Scientist: The target is a hydrogenase from Thermoproteota, possibly just one domain: MCLGIPAEVKEVKGNIAVVDFGDGVLREIDAGALEGFKPGDIVIVHAGVAIERLDEDRAREMMRVIEAFISDLERKADELERLFQVEEMVEKQ

The starting design is an antibody Fv: VH: DVQLVESGGGLVQPGGSRKLSCSASGFTISDNNVHWVRQAPEKGLEWVAYILGPGGTPYYADTVKGRFTISRDDPKNTLFLQMTSLRSEDTAMYYCVRAISVFLGRASDFWGQGTTLTVSS VL: DIVMTQATSSVPVTPGESVSISCRSSKSLVGLFSYSSLYWFLQRPGQSPQLLIYRVSKRASGVPDRFSGSGSGTAFTLTISRLEAEDVGVYYCMQSLSIYWTFGAGTKLELK

Backbone model:
């Protein structure tokens, strides 16, 4: 089992891959020993290094799980923001 | 507070050179994607260049490749756009822009007020 | 390169009406996490652009709920309900699926 975070490859320049972990902010990572990957591929990143390229089926399965987790965190952030806004209104009365 | 302030514009002759600056506060440029975007008079927005995080890797639009160089001074938290071989079509308002980032369903962008470059005889 | 097309360059409007602005991309904008990297910006006269909508339909912080976005794949719409006078300006769609940003040409809303 690989301990790492999936990322979409946006560009490859020599030893550097430009990736998106899903937040829209591009980051540079070390391409490691991996070769032949291209924009659109999904790689597993550990400690700033691409350590594995996922096939399409495995990538889809992992992304499904991660999307569910991120959706839960977004829902919690929305709930906290609403609670904070209510507190501000009550304190100003 | 996040703030981006561009400077260094003005009047330049065709074929000339100019260096634009963008000072950032409230965030670290090297930890973000910061872009140059320009807008010619009465025209739309055109992406120009950006420089990636800690590695400092630059990317350019085809229209400026070979003539413009993006760079940054991390201790001064300042982004630069060095322009050479300027043409009249480079006349524009130049903005620096922190990339849109989405964190837990929250999104923000930041644009400076811009600096005007005029390339004219 | 992904081309963004806003076919309508200008729309005369009256406060209180609903207005829709269209944008099309030359390529599907669906990426990682099955969302589309499509954004809408408003540039009011004399001002810098500001983000209105990200990921097709999500409002940026502080954006009134009269602004809504919809669409998928290659076709997108920004809708402004109960338009206010301060909503005039130029609306741009933008993609960030690729490492290069691409903007539409803009659609100007102006009071009749």
């Amino acid at each position: 089992m690989c301990l790492g975070i999936p990322a979409e490859v946006k560009e490859v320049k020599g030893n550097i891959a430009v990736v998106d972990f899903g937040d829209g902010v591009l980051r540079e990572i070390d391409a490691g020993a991996l070769e032949g990957f291209k924009p659109g591929d999904i790689v597993i990143v550990h400690a700033g290094v691409a350590i594995e390229r996922l096939d399409e089926d495995r990538a889809r399965e992992m992304m499904r799980v991660i999307e569910a987790f991120i959706s839960d965190l977004e829902r919690k952030a929305d709930e906290l923001e609403r609670l904070f806004q209510v507190e501000e209104m009550v304190e100003k009365q | 507070d996040v703030q981006l302030v561009e400077s260094g514009g003005g009047l330049v002759q065709p074929g000339g050179s100019r260096k634009l600056s963008c000072s950032a506060s409230g965030f670290t440029i090297s930890d973000n994607n910061v872009h140059w975007v320009r807008q010619a008079p009465e025209k739309g927005l055109e992406w120009v260049a950006y420089i990636l995080g800690p590695g400092g890797t630059p990317y350019y639009a085809d229209t400026v490749k070979g003539r413009f160089t993006i760079s940054r001074d991390d201790p001064k938290n300042t982004l630069f756009l060095q322009m050479t071989s300027l043409r009249s079509e480079d006349t524009a308002m130049y903005y620096c822009v922190r990339a849109i980032s989405v964190f837990l369903g929250r999104a923000s962008d930041f644009w400076g007020q811009g600096t005007t470059l005029t390339v004219s005889s | 390169d992904i081309v963004m097309t806003q076919a309508t360059s200008s729309v005369p409007v009256t406060p209180g009406e609903s207005v829709s602005i269209s944008c099309r991309s030359s390529k599907s904008l669906v990426g990682l996490f099955s969302y589309s990297s499509l954004y809408w910006f408003l540039q009011r006269p004399g001002q810098s652009p500001q983000l209105l909508i990200y990921r097709v339909s999500k409002r940026a912080s502080g954006v009134p709920d009269r602004f809504s976005g919809s669409g998928s794949g290659t076709a997108f719409t920004l809708t402004i309900s109960r338009l206010e006078a301060e909503d005039v300006g130029v609306y741009y769609c933008m993609q960030s699926l690729s490492i290069y940003w691409t903007f539409g040409a803009g659609t100007k809303l102006e009071l009749k």

How does it sit?

Colleague: The structures and binding effects are all computed, not measured, and may be mistaken. Numbering runs sequentially along each chain; binder residues are marked heavy or light, and all others are the target's.

Heavy N33, Y50 and L52 gather around L26 on a target strand, while heavy T57 hydrogen-bonds to E28. The light chain's CDR-L1 loop lies against F21, G22 and the helical M63, and heavy R106 reaches acidic residues farther along that helix.

Scientist: What does light Y35->R/light S37->Y do?

Colleague: Light Y35 hydrogen-bonds to the G22 backbone, and light S37 has no steady partner. The mutant is predicted to be neutral and is set aside. Arginine keeps that bond and adds a salt bridge to E67, while the new tyrosine only grazes D20 and G22.

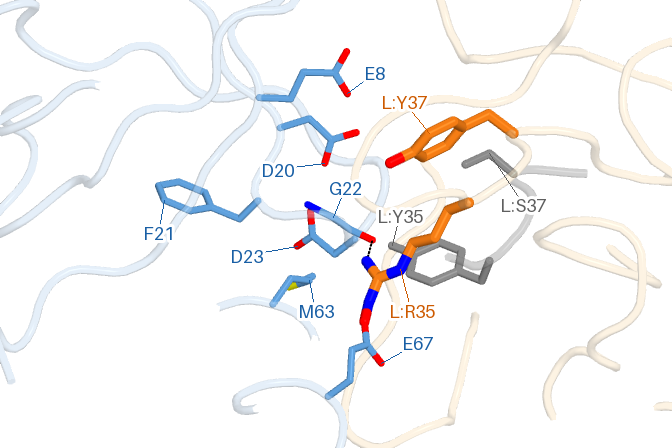
Light Y35->R/light S37->Y near target D20, G22 and E67, with old side chains gray, new ones orange and target residues blue. Here and below, any dashes link polar atoms that lie close in one sampled model; only those that persist from model to model count as bonds in the text.

Scientist: And heavy N33->Y/heavy R106->Y/light L97->W?

Colleague: Heavy N33 bonds to the L26 backbone, heavy R106 pairs with D78 and E81, and the light L97 backbone bonds to K10. The calculation disfavors this mutant. No reliable pose emerges, so contacts cannot explain why.

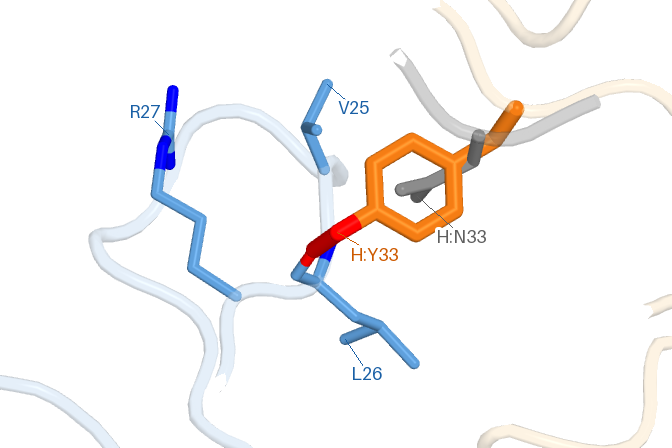
Heavy N33->Y beside target V25, L26 and R27.

Scientist: What about heavy R106->S/light I99->F?

Colleague: The arginine holds those salt bridges, and light I99 rests against K10, E11 and L26. This is a predicted loss. The placement is uncertain, though removing positive charge near an acidic helix may contribute.

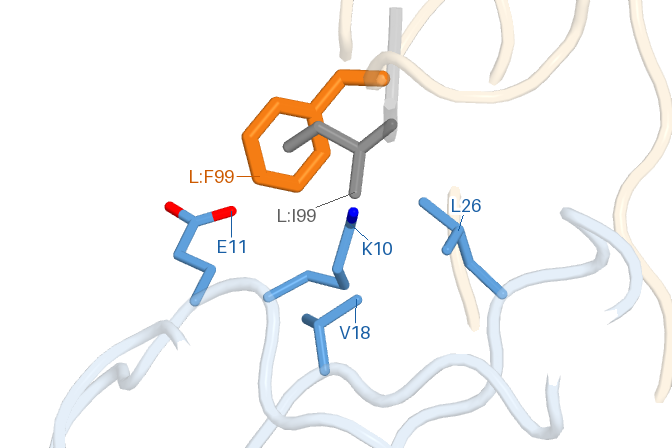
Light I99->F near target K10, E11 and L26.

Scientist: How does heavy S101->M/heavy R106->Y/light S34->H fare?

Colleague: Besides the arginine's bridges, the old contacts are faint: heavy S101 brushes D23 and V25, and light S34 brushes E67. The combination is predicted to be deleterious, again without a dependable structure. Heavy R106 is a shared suspect, but these mutants don't isolate it.

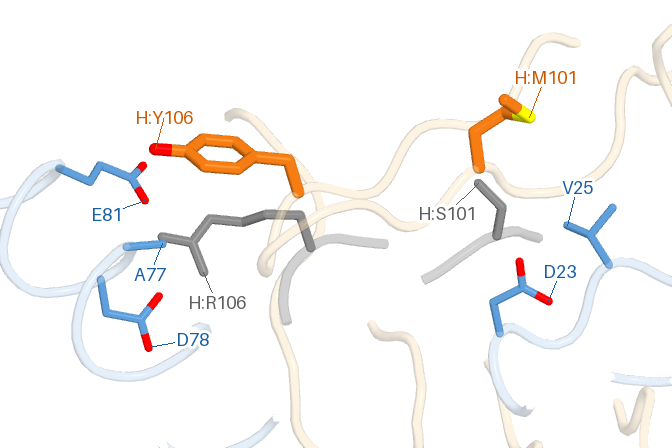
Heavy S101->M/heavy R106->Y with target D23, D78 and E81.

Scientist: What happens with light F33->Y/light K58->R/light W101->R?

Colleague: Light F33 contacts F21, G22 and M63; the others lack steady partners. The calculation favors this mutant, which becomes the working design. Tyrosine bonds to the F21 backbone and extends to I66 and E67, light R58 forms salt bridges with E74 and D78, and light R101 bonds to the G24 backbone. Any of these could contribute.

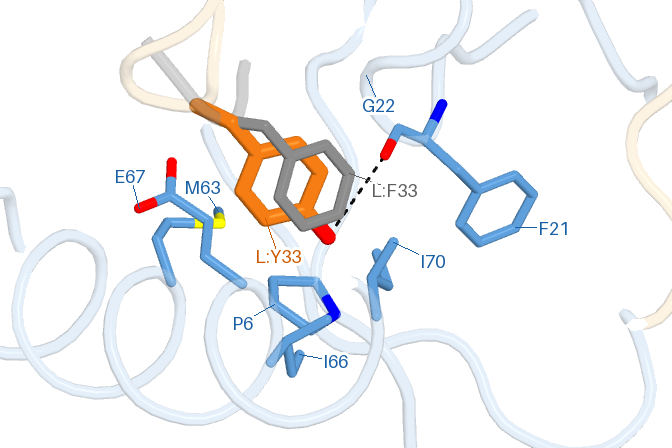
Light F33->Y among target F21, M63, I66 and E67.

Scientist: And light S37->Y alone?

Colleague: The serine only skims G22. This swap is predicted to be beneficial and is kept. Tyrosine bonds to the G22 backbone and covers G22 through G24, probably filling space serine cannot reach. Its earlier neutral showing involves a companion swap and different surroundings.

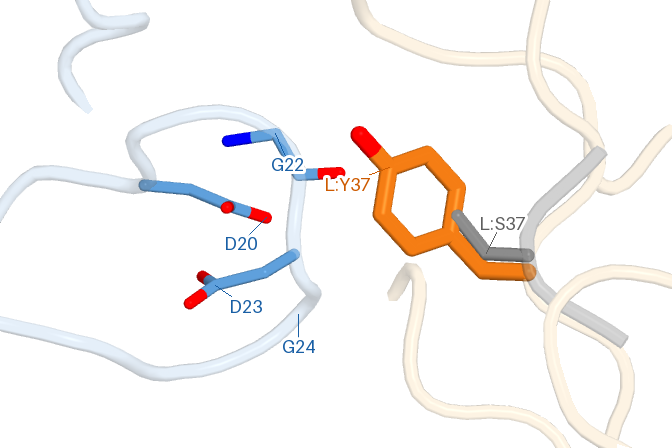
Light S37->Y beside target G22, D23 and G24.

Scientist: What comes of heavy Y59->L/light R101->L?

Colleague: Heavy Y59 now hydrogen-bonds to E11, and light R101 to G24. The pair is predicted to be damaging. One leucine grazes K13, V18 and L26, while light L101 loses steady contact. Neither side chain can hydrogen-bond, which may explain the cost.

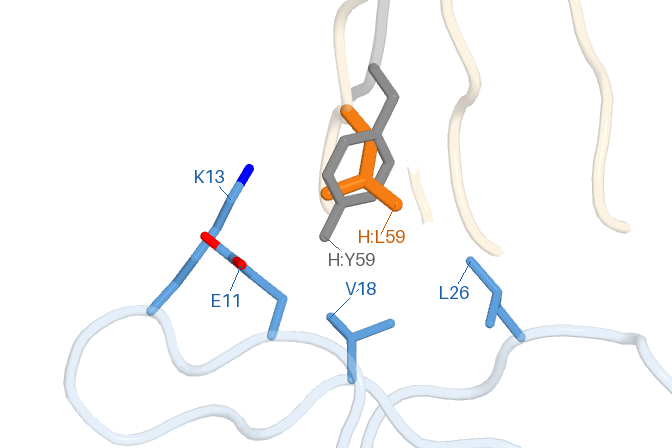
Heavy Y59->L near target E11, K13 and V18.

Scientist: How about heavy P58->F/light Y35->H?

Colleague: Heavy P58 brushes K13, and light Y35 leans on E67. The swaps are predicted to be tolerated, without advantage, and aren't kept. Phenylalanine remains peripheral and histidine scarcely reaches G22 or E67, suggesting some latitude here.

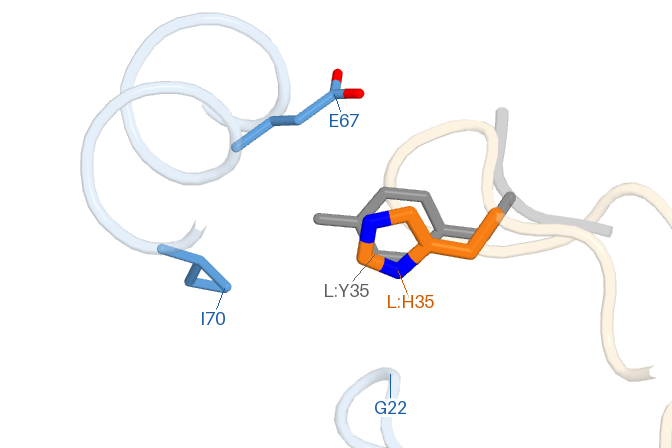
Light Y35->H with target G22, E67 and I70.

Scientist: What does heavy D109->A/light L32->M do?

Colleague: Heavy D109 has no lasting contact; light L32 touches F21, G22 and M63. This predicted gain joins the working design. Methionine additionally reaches P6, A7 and E8, perhaps because its flexible chain fits between strand and helix. Alanine stays off the interface, though removing negative charge could suit this acidic target.

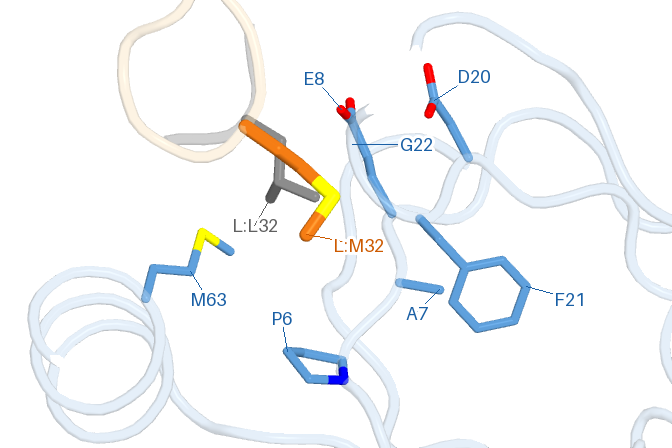
Light L32->M among target P6, A7, E8 and M63.

Scientist: And heavy F103->Y/light M32->L/light R101->L?

Colleague: Heavy F103 touches I70, light M32 spans the patch just described, and light R101 bonds to G24. The mutant is disfavored by the calculation. Light L32 retains only F21 and the other two disengage, so the cost may be shared.

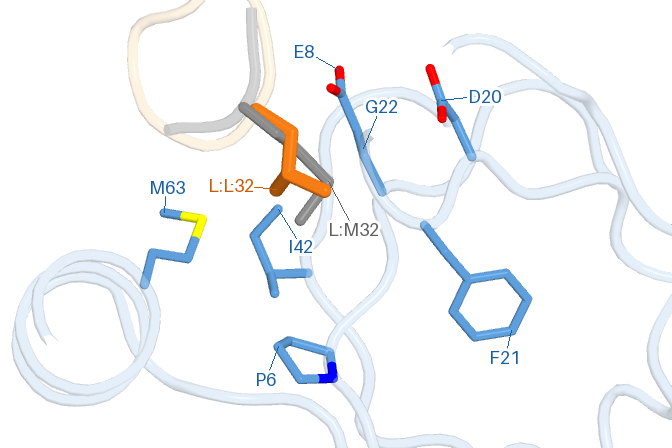
Light M32->L near target P6, F21 and M63.

Scientist: What about light Y35->F/light Y39->T/light S96->D?

Colleague: Light Y35 rests on E67, light Y39 grazes D23 and G24, and light S96 grazes G24. The result is a large predicted loss. The pose shifts and heavy-chain bonds to E11 and E28 disappear. Phenylalanine contacts M63 and E67, threonine disengages, and aspartate brushes K10. Losing a ring or adding charge may unsettle the loops.

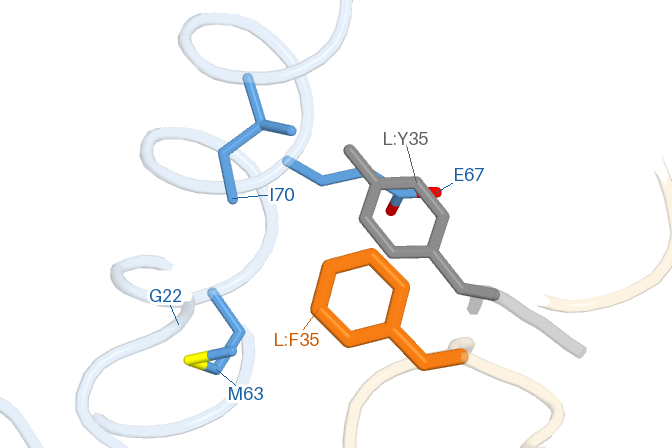
Light Y35->F beside target M63 and E67.

Scientist: How does light R58->H fare?

Colleague: That arginine pairs with E74 and D78. The swap is predicted to be deleterious. Histidine, shorter and mostly uncharged, makes no stable contact, suggesting that reach and positive charge matter here.

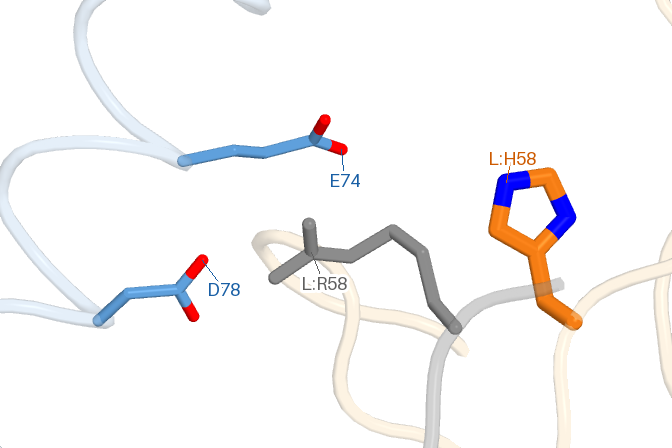
Light R58->H with target E74 and D78.

Scientist: And heavy L52->W/heavy G55->N/light M32->W?

Colleague: Heavy L52 sits against V18, L26 and E28, the heavy G55 backbone bonds to E28, and light M32 lies between P6 and M63. The calculation strongly disfavors this mutant. Two bulky tryptophans might crowd the interface, but there is no trustworthy pose to show it.

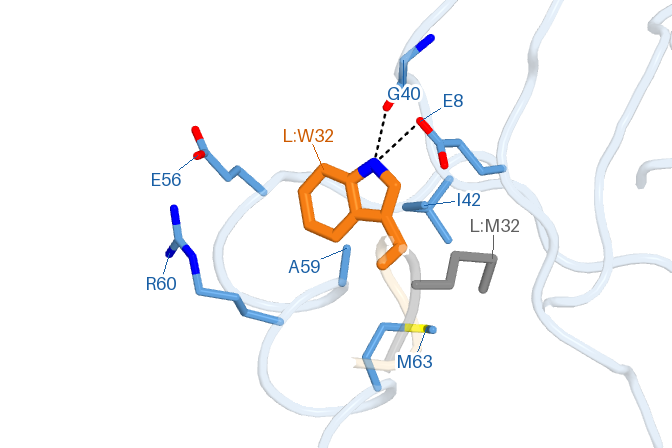
Light M32->W near target E8, I42 and M63.

Scientist: What happens with heavy L52->I/light Y37->H?

Colleague: The leucine has those strand contacts, and the tyrosine covers G22 through G24. This is predicted to be neutral, so the working design stands. Isoleucine retains L26 and E28, and histidine lies against D23. Similar shapes apparently suffice, perhaps helped by new bonding between light S34 and E67.

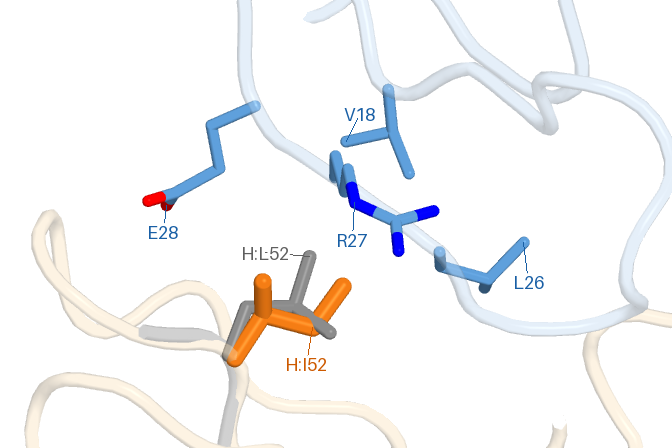
Heavy L52->I beside target V18, L26 and E28.

Scientist: And heavy L52->G/light Y37->K?

Colleague: The same strand and loop contacts are involved. This pair is predicted to be severely damaging. Glycine hardly reaches L26, and lysine trades loop coverage for a salt bridge to D20, which seemingly cannot repay the lost packing.

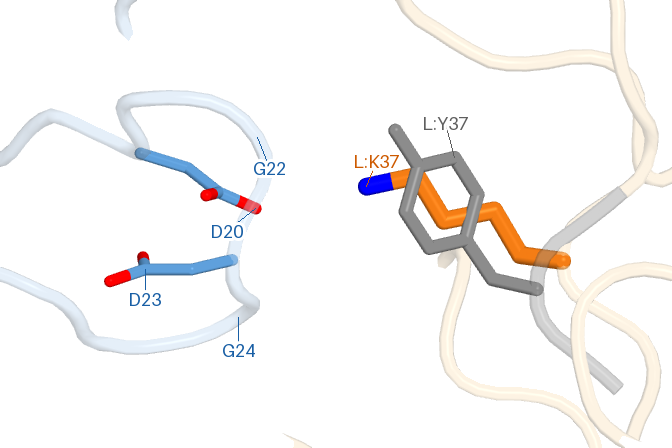
Light Y37->K with target D20, G22 and D23.

Scientist: What does heavy G53->P/light L97->N do?

Colleague: Heavy G53 skims E28, and light L97 bonds to K10 through its backbone. The mutant is predicted to be advantageous and is kept. Proline nestles against R27 and makes a backbone-to-backbone bond with E28, possibly by stiffening CDR-H2. Asparagine preserves the K10 bond, while light Y37 loses its G22 bond. Neither swap can take sole credit.

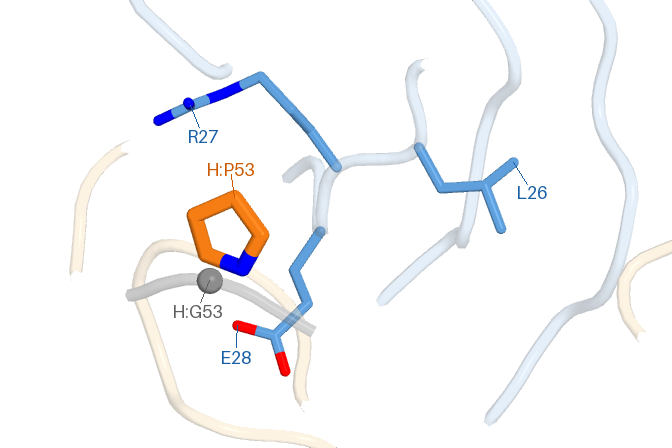
Heavy G53->P beside target L26, R27 and E28.

Scientist: Which design comes out best overall?

Colleague: That one, a large predicted gain over the start. It carries heavy G53->P/heavy D109->A and light L32->M/light F33->Y/light S37->Y/light K58->R/light L97->N/light W101->R: VH: DVQLVESGGGLVQPGGSRKLSCSASGFTISDNNVHWVRQAPEKGLEWVAYILPPGGTPYYADTVKGRFTISRDDPKNTLFLQMTSLRSEDTAMYYCVRAISVFLGRASAFWGQGTTLTVSS VL: DIVMTQATSSVPVTPGESVSISCRSSKSLVGMYSYSYLYWFLQRPGQSPQLLIYRVSRRASGVPDRFSGSGSGTAFTLTISRLEAEDVGVYYCMQSNSIYRTFGAGTKLELK

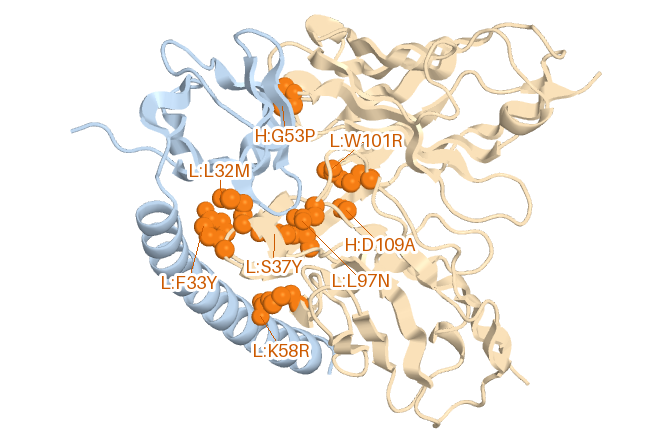
The final complex, with the target pale blue, the binder pale orange and changed side chains as orange spheres.

Scientist: So what does this target want?

Colleague: The predictions favor long, positive side chains along the acidic helix: most clearly light R58 at E74 and D78, and probably heavy R106 at E81. Around G22 through G24, they favor a ring at light 37, with light R101 bonding to the backbone. Near M63, the favored designs carry flexible light M32 and aromatic light Y33.

On the strands, they favor a medium-sized hydrophobic residue at heavy 52, a proline-containing CDR-H2 bonding to E28, and heavy Y59 reaching E11. They argue against replacing those arginines and, judging from combined swaps, against glycine or tryptophan at heavy 52, tryptophan at light 32, lysine at light 37, or threonine at light 39 alongside aspartate at light 96.